The target was a bacterial CHK kinase-like domain-containing protein.

Target sequence: MADPNPSVVVDPAALRPEWMTAVLRAVGHDVRVASLRSEPVGTGQMAHNERIFLEYDRNAPGAPATIVGKFPSPNEASRAAGARGGYAAETLFYTELAASLPIRTPHCYYGAISPDHTTFTLLLEDLAPAQQGDQIAGASDVEIEAAVRNLAGLHAPRWNDPALESLDWIPRGMSDEYALYIEMGTPAFTDRFQDRLSGSDAQTLRDFAAGVRRWMALRPQEKTLVHGDYRLDNLMFETTAEGCRVAAVDWQTLSVACAGQDLAYLLGNSAPPEQRRAHEDHMLAVYRECMAELGVARSAEEVRADYVYGSFQGPSITMLGALAVGQTDRGDDMFMVMAHRAVEQIRDIGALDLLRSA

Starting minibinder: LKDLLEEAKDTMKEGVKETGDDEELEKALKLFEEIVDDADDDDDEVIEDAMEVLVEFVRALKGKKKTKKAIRKIFVKFLKRRLKRR

This is the structural model for those sequences.
Amino acid sequence: MADPNPSVVVDPAALRPEWMTAVLRAVGHDVRVASLRSEPVGTGQMAHNERIFLEYDRNAPGAPATIVGKFPSPNEASRAAGARGGYAAETLFYTELAASLPIRTPHCYYGAISPDHTTFTLLLEDLAPAQQGDQIAGASDVEIEAAVRNLAGLHAPRWNDPALESLDWIPRGMSDEYALYIEMGTPAFTDRFQDRLSGSDAQTLRDFAAGVRRWMALRPQEKTLVHGDYRLDNLMFETTAEGCRVAAVDWQTLSVACAGQDLAYLLGNSAPPEQRRAHEDHMLAVYRECMAELGVARSAEEVRADYVYGSFQGPSITMLGALAVGQTDRGDDMFMVMAHRAVEQIRDIGALDLLRSA
Amino acid sequence: LKDLLEEAKDTMKEGVKETGDDEELEKALKLFEEIVDDADDDDDEVIEDAMEVLVEFVRALKGKKKTKKAIRKIFVKFLKRRLKRR
Repeated sequence: MADPNPSVVVDPAALRPEWMTAVLRAVGHDVRVASLRSEPVGTGQMAHNERIFLEYDRNAPGAPATIVGKFPSPNEASRAAGARGGYAAETLFYTELAASLPIRTPHCYYGAISPDHTTFTLLLEDLAPAQQGDQIAGASDVEIEAAVRNLAGLHAPRWNDPALESLDWIPRGMSDEYALYIEMGTPAFTDRFQDRLSGSDAQTLRDFAAGVRRWMALRPQEKTLVHGDYRLDNLMFETTAEGCRVAAVDWQTLSVACAGQDLAYLLGNSAPPEQRRAHEDHMLAVYRECMAELGVARSAEEVRADYVYGSFQGPSITMLGALAVGQTDRGDDMFMVMAHRAVEQIRDIGALDLLRSA
Repeated sequence: LKDLLEEAKDTMKEGVKETGDDEELEKALKLFEEIVDDADDDDDEVIEDAMEVLVEFVRALKGKKKTKKAIRKIFVKFLKRRLKRR
């Protein structure tokens, strides 16, 4: 066997020291793995995550002591869902894009996916002791600013790059089907939560849904790579001597779309409305500055226009997410928090004015 | 999947019966019946086609608030299958 890329391993119990040695050597570690073990980590829905502990036959400075592996779900229905796009999007993000982007993500030691996208293996940097954000609790201004700075590292490098259209594995942005989901889903969502949504919040969601096709027609022409679910639960935070570090995880929703969708989703859902109102102008200025440092000069007006356009990402993901997942008490609490934050953002910035016909 | 498609079809038939003569509703129902007859298990395009027809059906309903709500509940079941993340 002369294959520099070892075969996909779908079951972590099938990992062998020889396989792992080949993986690590392929990325420049002159090591030999003597033994390994793994244990489950996290509660991934479409994928199964394991922390892998490595022992080498000799001292291996610079080689990882632990790795996080991601594997297909043991559940057949979940694998089928992942095969529709999320498995390919995440695996190929790490293997084809991540190394060229300034955005901080886990380092990828190995990634492979089958041609039919049903099986994959990802071996990623273990970000411990960084901690996952909490969507309900919100984040400090320091954490939110770190996330804003990090986000520019995704958006700027491939800003308005026509070569993105040749990447067949990246899902396109919102399709006509997405409008159908919002039009049918919004009354389902407001009916389900009628005892928890205020009348004015529900009315704002209905007004958005009535205008969703105009929203899609108004897509900005300039596109870039977007995370698609850039929110606290998908961010890992660590306080270091240099300040707050953040890394983005869960790339299953990667797409080519409008940058404002990520930016507005982050800012609209990371804090209670009062906190967002206090820091919003600052965060937009930080984003603009970081984009310019990475070679994408945008006026304050252009950034704000993208932000206002993108603000409908929040209610979209909140309503569709609530309808798509199994109901839990914490999940419902999270969706109510997110719905209110998104609605207040939309009201505060006058976003519904975009959806009205002239 | 097949059971969900049959549930949707039956609900649409009730809506057509309650509304009476409506060409758009009958066209949407006929199209949905074809989807059900041609369906294979685990066919994602079948799910998408079914969801599109359900939207067209709800758009053609005039007033029928109770029927719209029933169809929307079924649509959410299709949406869960389309977007399942567990």

All structures and outcomes below were computed from models of the interface, not measured.

## Variant 1: positions 16 and 79

The binder received isoleucine in place of Val16, which had no stable target contact, and phenylalanine in place of Leu79, which lay against target Tyr181 and Leu323. By the score, the variant tied with the starting design, which remained the running best. Phe79, on helix 4, kept target Tyr181 and traded Leu323 for Leu320 and Ala324, while Ile16 stayed uninvolved. Contacts lost by binder Lys80 and Arg81 may have offset the ring's longer reach.

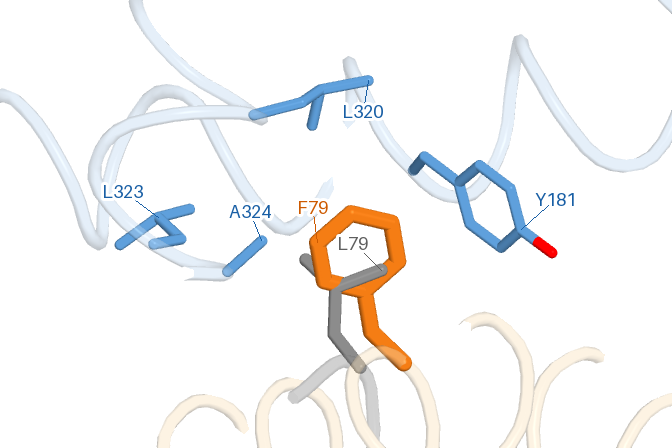
Phenylalanine (new, orange) in place of Leu79 (old, gray), with target Tyr181, Leu320, Leu323 and Ala324 (blue). Here and below, any dashes link polar atoms that lie close in one sampled model; a bond that most other predictions lack is treated as absent in the text.

## Variant 2: positions 44, 72, 80 and 83

Glycine went in place of Asp44, tryptophan in place of Arg72, methionine in place of Lys80 and isoleucine in place of Leu83. Asp44 had formed a salt bridge with target Arg84, and the others had covered target Pro187, Leu323 and Ala324. The model judged this variant far less likely to bind. It could not be placed reliably on the target, so no contacts identified the harmful swap.

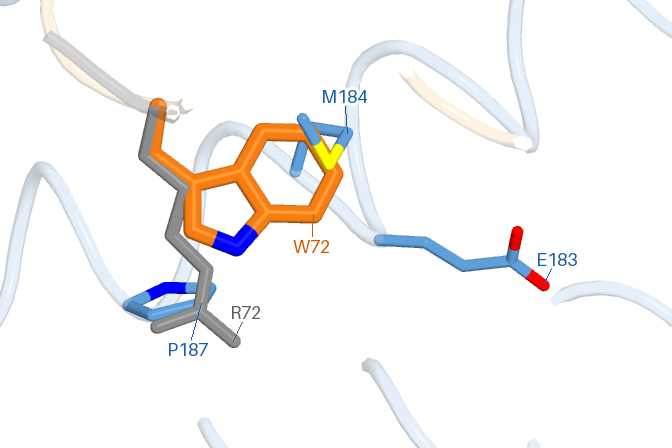
Tryptophan in place of Arg72, overlaid on the earlier pose beside target Glu183, Met184 and Pro187.

## Variant 3: positions 48 and 84

This variant had tyrosine in place of Glu48, which sat against the like-charged target Glu177, and glycine in place of Lys84, a tail residue touching target Ala77 and Ala81. The score was essentially unchanged, and neither swap was retained. Tyr48 met target Glu177 and Leu180, while Gly84 only grazed the surface. Relief of charge repulsion may have been balanced by lost packing.

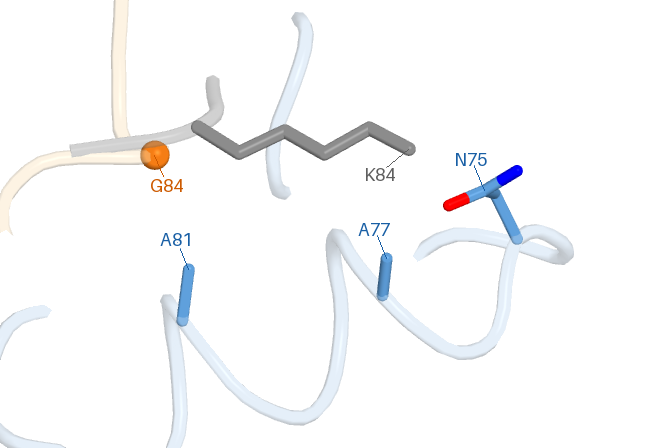
Glycine in place of Lys84, near target Asn75, Ala77 and Ala81.

## Variant 4: positions 84 and 86

Glycine in place of Lys84 returned, with glutamine in place of Arg86, which had rested on target Gln45 and made a backbone hydrogen bond to it. Superior by the score, this became the running best. Gln86 took over the contact with target Ala77, and binder Arg85 gained target Ala324 and Val325. A flexible glycine may have let the tail resettle, although it had brought no net gain in variant 3.

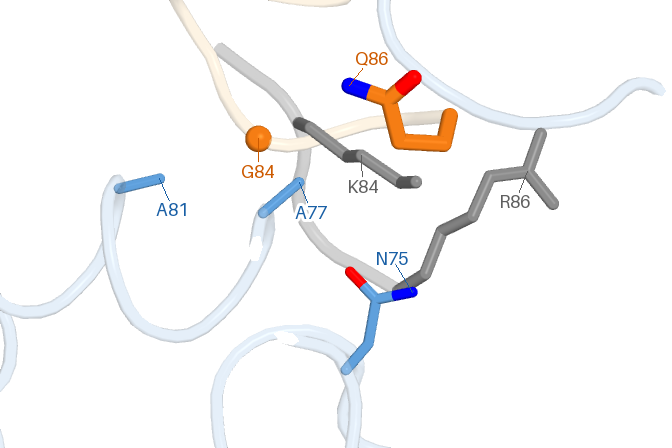
Glutamine in place of Arg86 and glycine in place of Lys84, with the old binder overlaid on the new pose near target Asn75, Ala77 and Ala81.

## Variant 5: positions 72, 75, 76 and 86

The swaps were phenylalanine in place of both Arg72 and Val76, valine in place of Phe75 and tyrosine in place of Gln86. The helix 4 residues had covered target Tyr181, Met184, Pro187 and Leu323, and Gln86 had touched target Ala77. The result was far inferior by the score. No dependable binding arrangement emerged, suggesting that rings at nearby positions could not stand in for Phe75.

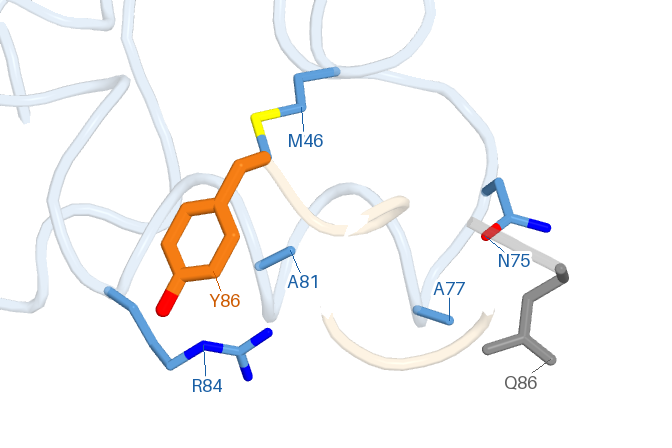
Tyrosine in place of Gln86, overlaid on the earlier pose near target Met46, Ala77 and Ala81.

## Variant 6: positions 55, 75, 76 and 83

Alanine went in place of Val55, arginine in place of Phe75, serine in place of Val76 and methionine in place of Leu83. Together, the old residues had contacted target Leu180, Tyr181, Met184, Leu323 and Ala324. Binding became much less likely, by the model. The binder's placement was uncertain, plausibly because charged and polar groups suited this largely nonpolar surface poorly.

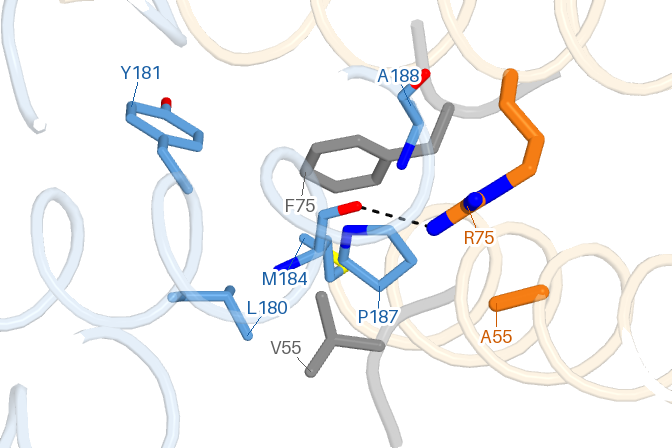
Arginine in place of Phe75 and alanine in place of Val55, near target Leu180, Tyr181 and Met184.

## Variant 7: positions 71 and 75

Helix 4 took leucine in place of Ile71, which skimmed target Met184, and isoleucine in place of Phe75, which pressed against target Tyr181 and Met184. By the score, this was greatly inferior to the running best. Ile75 held only Met184, Leu71 had no lasting contact, and binder Val58 and Val76 lost their packing, despite gains elsewhere. Hydrophobicity alone seemed insufficient at position 75, where a branched side chain lacked the ring's reach.

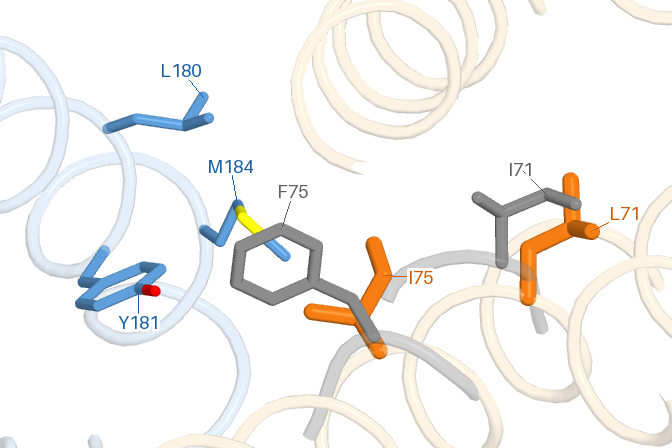
Isoleucine in place of Phe75 and leucine in place of Ile71, with target Leu180, Tyr181 and Met184.

## Variant 8: positions 71, 82, 85 and 86

Valine in place of Ile71 accompanied glutamate in place of Arg82, phenylalanine in place of Arg85 and leucine in place of Gln86. Arg82 had made a backbone hydrogen bond to the like-charged target Arg84, and the tail pair had touched target Gln45, Ala77, Ala324 and Val325. The model found binding about equally likely, so the running best stood. Glu82 hydrogen-bonded to target Tyr181, Phe85 lay against target Gln45, Ser78 and Val325, and Val71 and Leu86 made little or no contact. This end of the binder apparently tolerated varied chemistry.

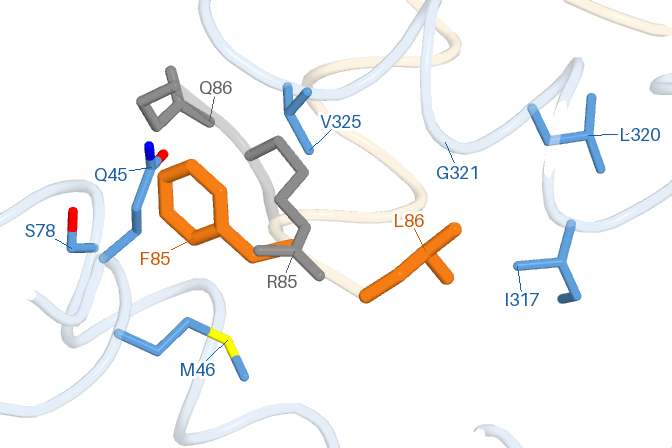
Phenylalanine in place of Arg85 and leucine in place of Gln86, with the old binder overlaid on the new pose near target Gln45, Ser78, Gly321 and Val325.

## Variant 9: positions 44, 48, 72 and 75

The binder carried glutamate in place of Asp44, tyrosine in place of Glu48, isoleucine in place of Arg72 and leucine in place of Phe75. The old acids had faced target Arg84 and Glu177, respectively, and the other two had covered target Tyr181, Met184 and Pro187. This combination proved far inferior by the score. The model gave no trustworthy complex, and losing the ring at position 75 was again a plausible cause.

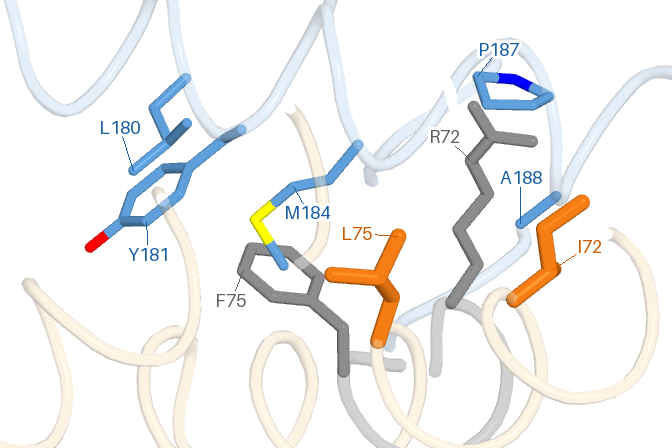
Isoleucine in place of Arg72 and leucine in place of Phe75, near target Tyr181, Met184 and Pro187.

## Variant 10: positions 51 and 75

Glycine in place of Met51 and histidine in place of Phe75 changed two residues that leaned on target Tyr181. By the model, the variant was far less likely to bind. The binder shifted, neither new residue reached Tyr181, and the salt bridge to target Arg84 disappeared, though binder Arg72 gained one with target Asp191. Stripping nonpolar cover from Tyr181 probably outweighed that gain.

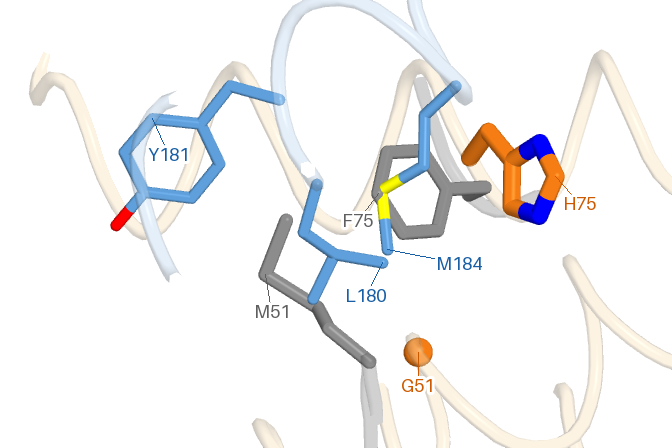
Histidine in place of Phe75 and glycine in place of Met51, with target Leu180, Tyr181 and Met184.

## Variant 11: positions 54 and 82

Methionine went in place of Leu54, which brushed target Met184, and tyrosine in place of Arg82, the hydrogen-bond partner of target Arg84. The score rated this variant far inferior. With no reliable placement, contacts could not explain why. Position 82 had accepted glutamate earlier, so losing the positive charge alone seemed an unlikely cause.

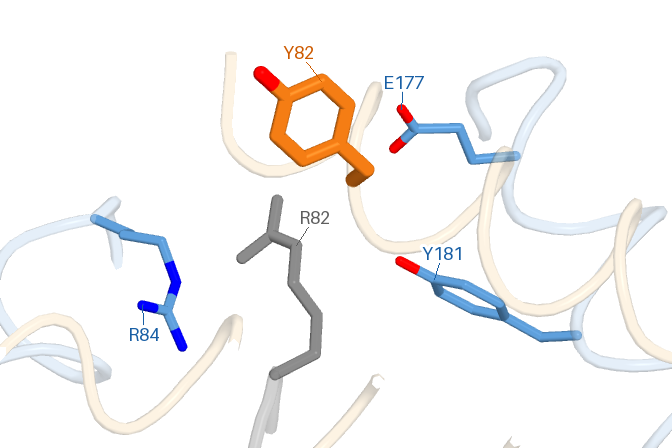
Tyrosine in place of Arg82, overlaid on the earlier pose beside target Arg84, Glu177 and Tyr181.

## Variant 12: positions 44, 48, 79 and 81

This variant combined asparagine in place of Asp44, tyrosine in place of Glu48, and phenylalanine in place of both Leu79 and Arg81. Asp44 had paired with target Arg84, which Arg81 grazed; Glu48 had faced target Glu177, and Leu79 had touched target Tyr181 and Leu323. The model rated it more likely to bind, and all four swaps were carried forward.

Phe79 spanned target Tyr181, Leu320, Leu323 and Ala324. Tyr48 met target Glu177 and Leu180, and binder Arg82 gained a salt bridge to that glutamate. Asn44 lost contact, and Phe81 remained marginal. Broader nonpolar packing and reduced repulsion may have worked together, since neither Phe79 nor Tyr48 had brought a gain in earlier combinations.

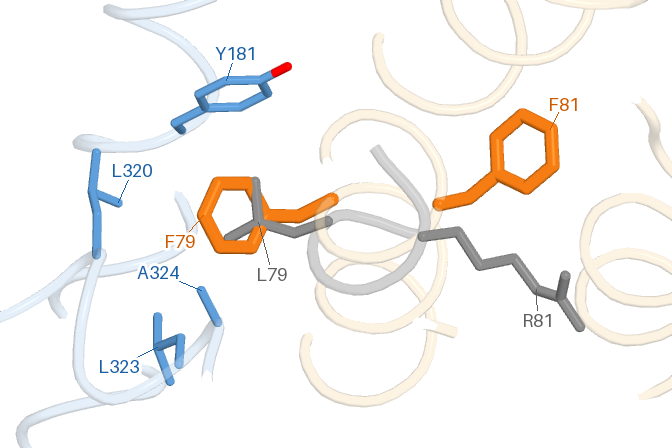
Phenylalanine in place of Leu79 and of Arg81, with target Tyr181, Leu320, Leu323 and Ala324.

## Variant 13: positions 1, 55 and 69

The swaps were methionine in place of Leu1, glycine in place of Val55 and arginine in place of Lys69. Leu1 had no regular partner, Val55 had rested on target Leu180 and Met184, and Lys69 had scarcely reached target Asp191. The variant was superior by the score and became the running best. Arg69 formed a salt bridge with Asp191, whereas Gly55 kept only faint contact and Met1 made none. The new charge pair was the likeliest contributor, though it was never tested alone.

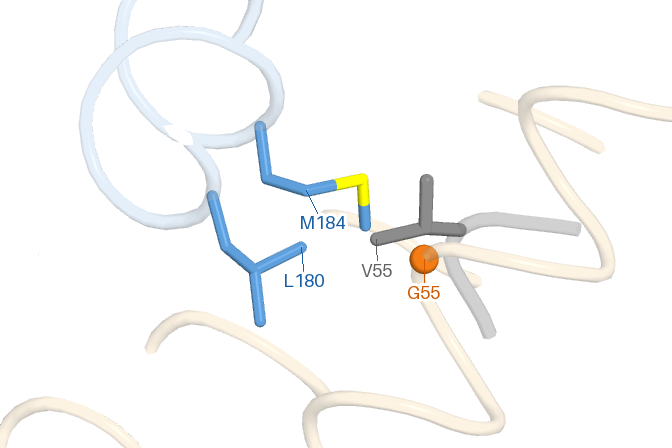
Glycine in place of Val55, beside target Leu180 and Met184.

## Variant 14: positions 12, 30 and 59

Leucine in place of Met12 and glutamate in place of Lys30, both off the interface, came with lysine in place of Arg59, which had formed a salt bridge with target Glu183. The score stayed about level, and the swaps were not kept. Lys59 lost the bridge while remaining near the like-charged target Arg213, suggesting that this bridge had contributed little.

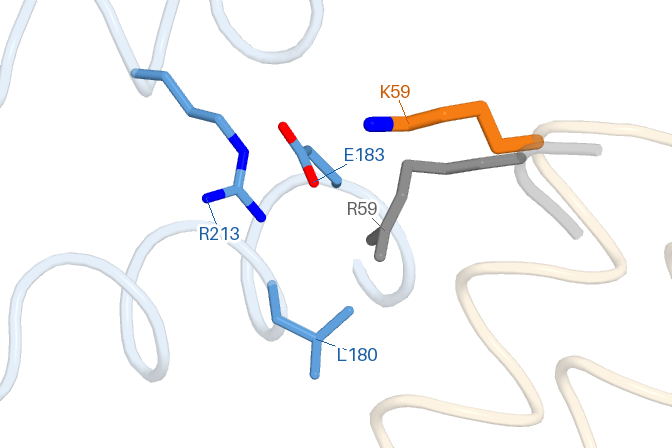
Lysine in place of Arg59, with target Leu180, Glu183 and Arg213.

## What the predictions favored

The overall best was variant 13, which also carried the swaps of variants 4 and 12. By the score, it was far superior to the starting design, and its interface was predicted with confidence.

Final sequence: MKDLLEEAKDTMKEGVKETGDDEELEKALKLFEEIVDDADDDDNEVIYDAMEVLGEFVRALKGKKKTKRAIRKIFVKFFKFRLGRQ

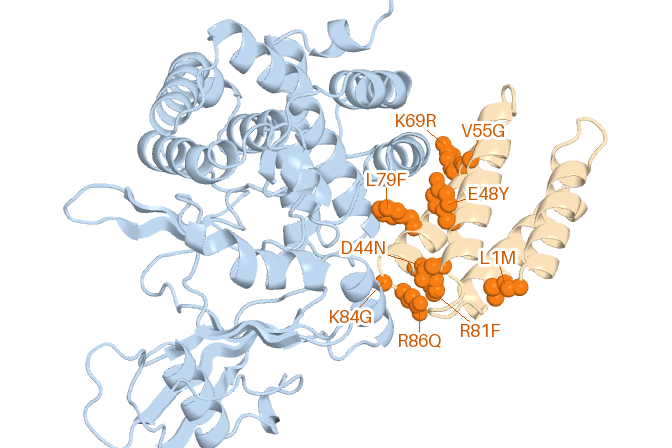
The final complex, with the target pale blue, the binder pale orange and side chains that differ from the start as orange spheres.

The predictions favored an aromatic center on binder helix 4: Phe75 against target Leu180, Tyr181 and Met184, and Phe79 reaching from target Tyr181 to Leu320, Leu323 and Ala324. From binder helix 3, nonpolar Met51 and Val58 supported this patch, while binder Arg72 lay along target Met184 and Pro187.

Around that center, the favored design answered target acids with arginines, Arg69 for Asp191 and Arg82 for Glu177, and set a neutral tyrosine at binder position 48 beside Glu177. Its tail held target Gln45 and Ala324 through Arg85, but appeared tolerant of change. The salt bridges to target Arg84 and Glu183 seemed dispensable.

The clearest thing to avoid was replacing binder Phe75: every variant with an aliphatic, polar or charged residue there was predicted far less likely to bind, though each also carried other swaps. On less separable evidence, the predictions also disfavored hydrophobic replacements for binder Arg72, glycine at position 51, and methionine at 54 paired with tyrosine at 82.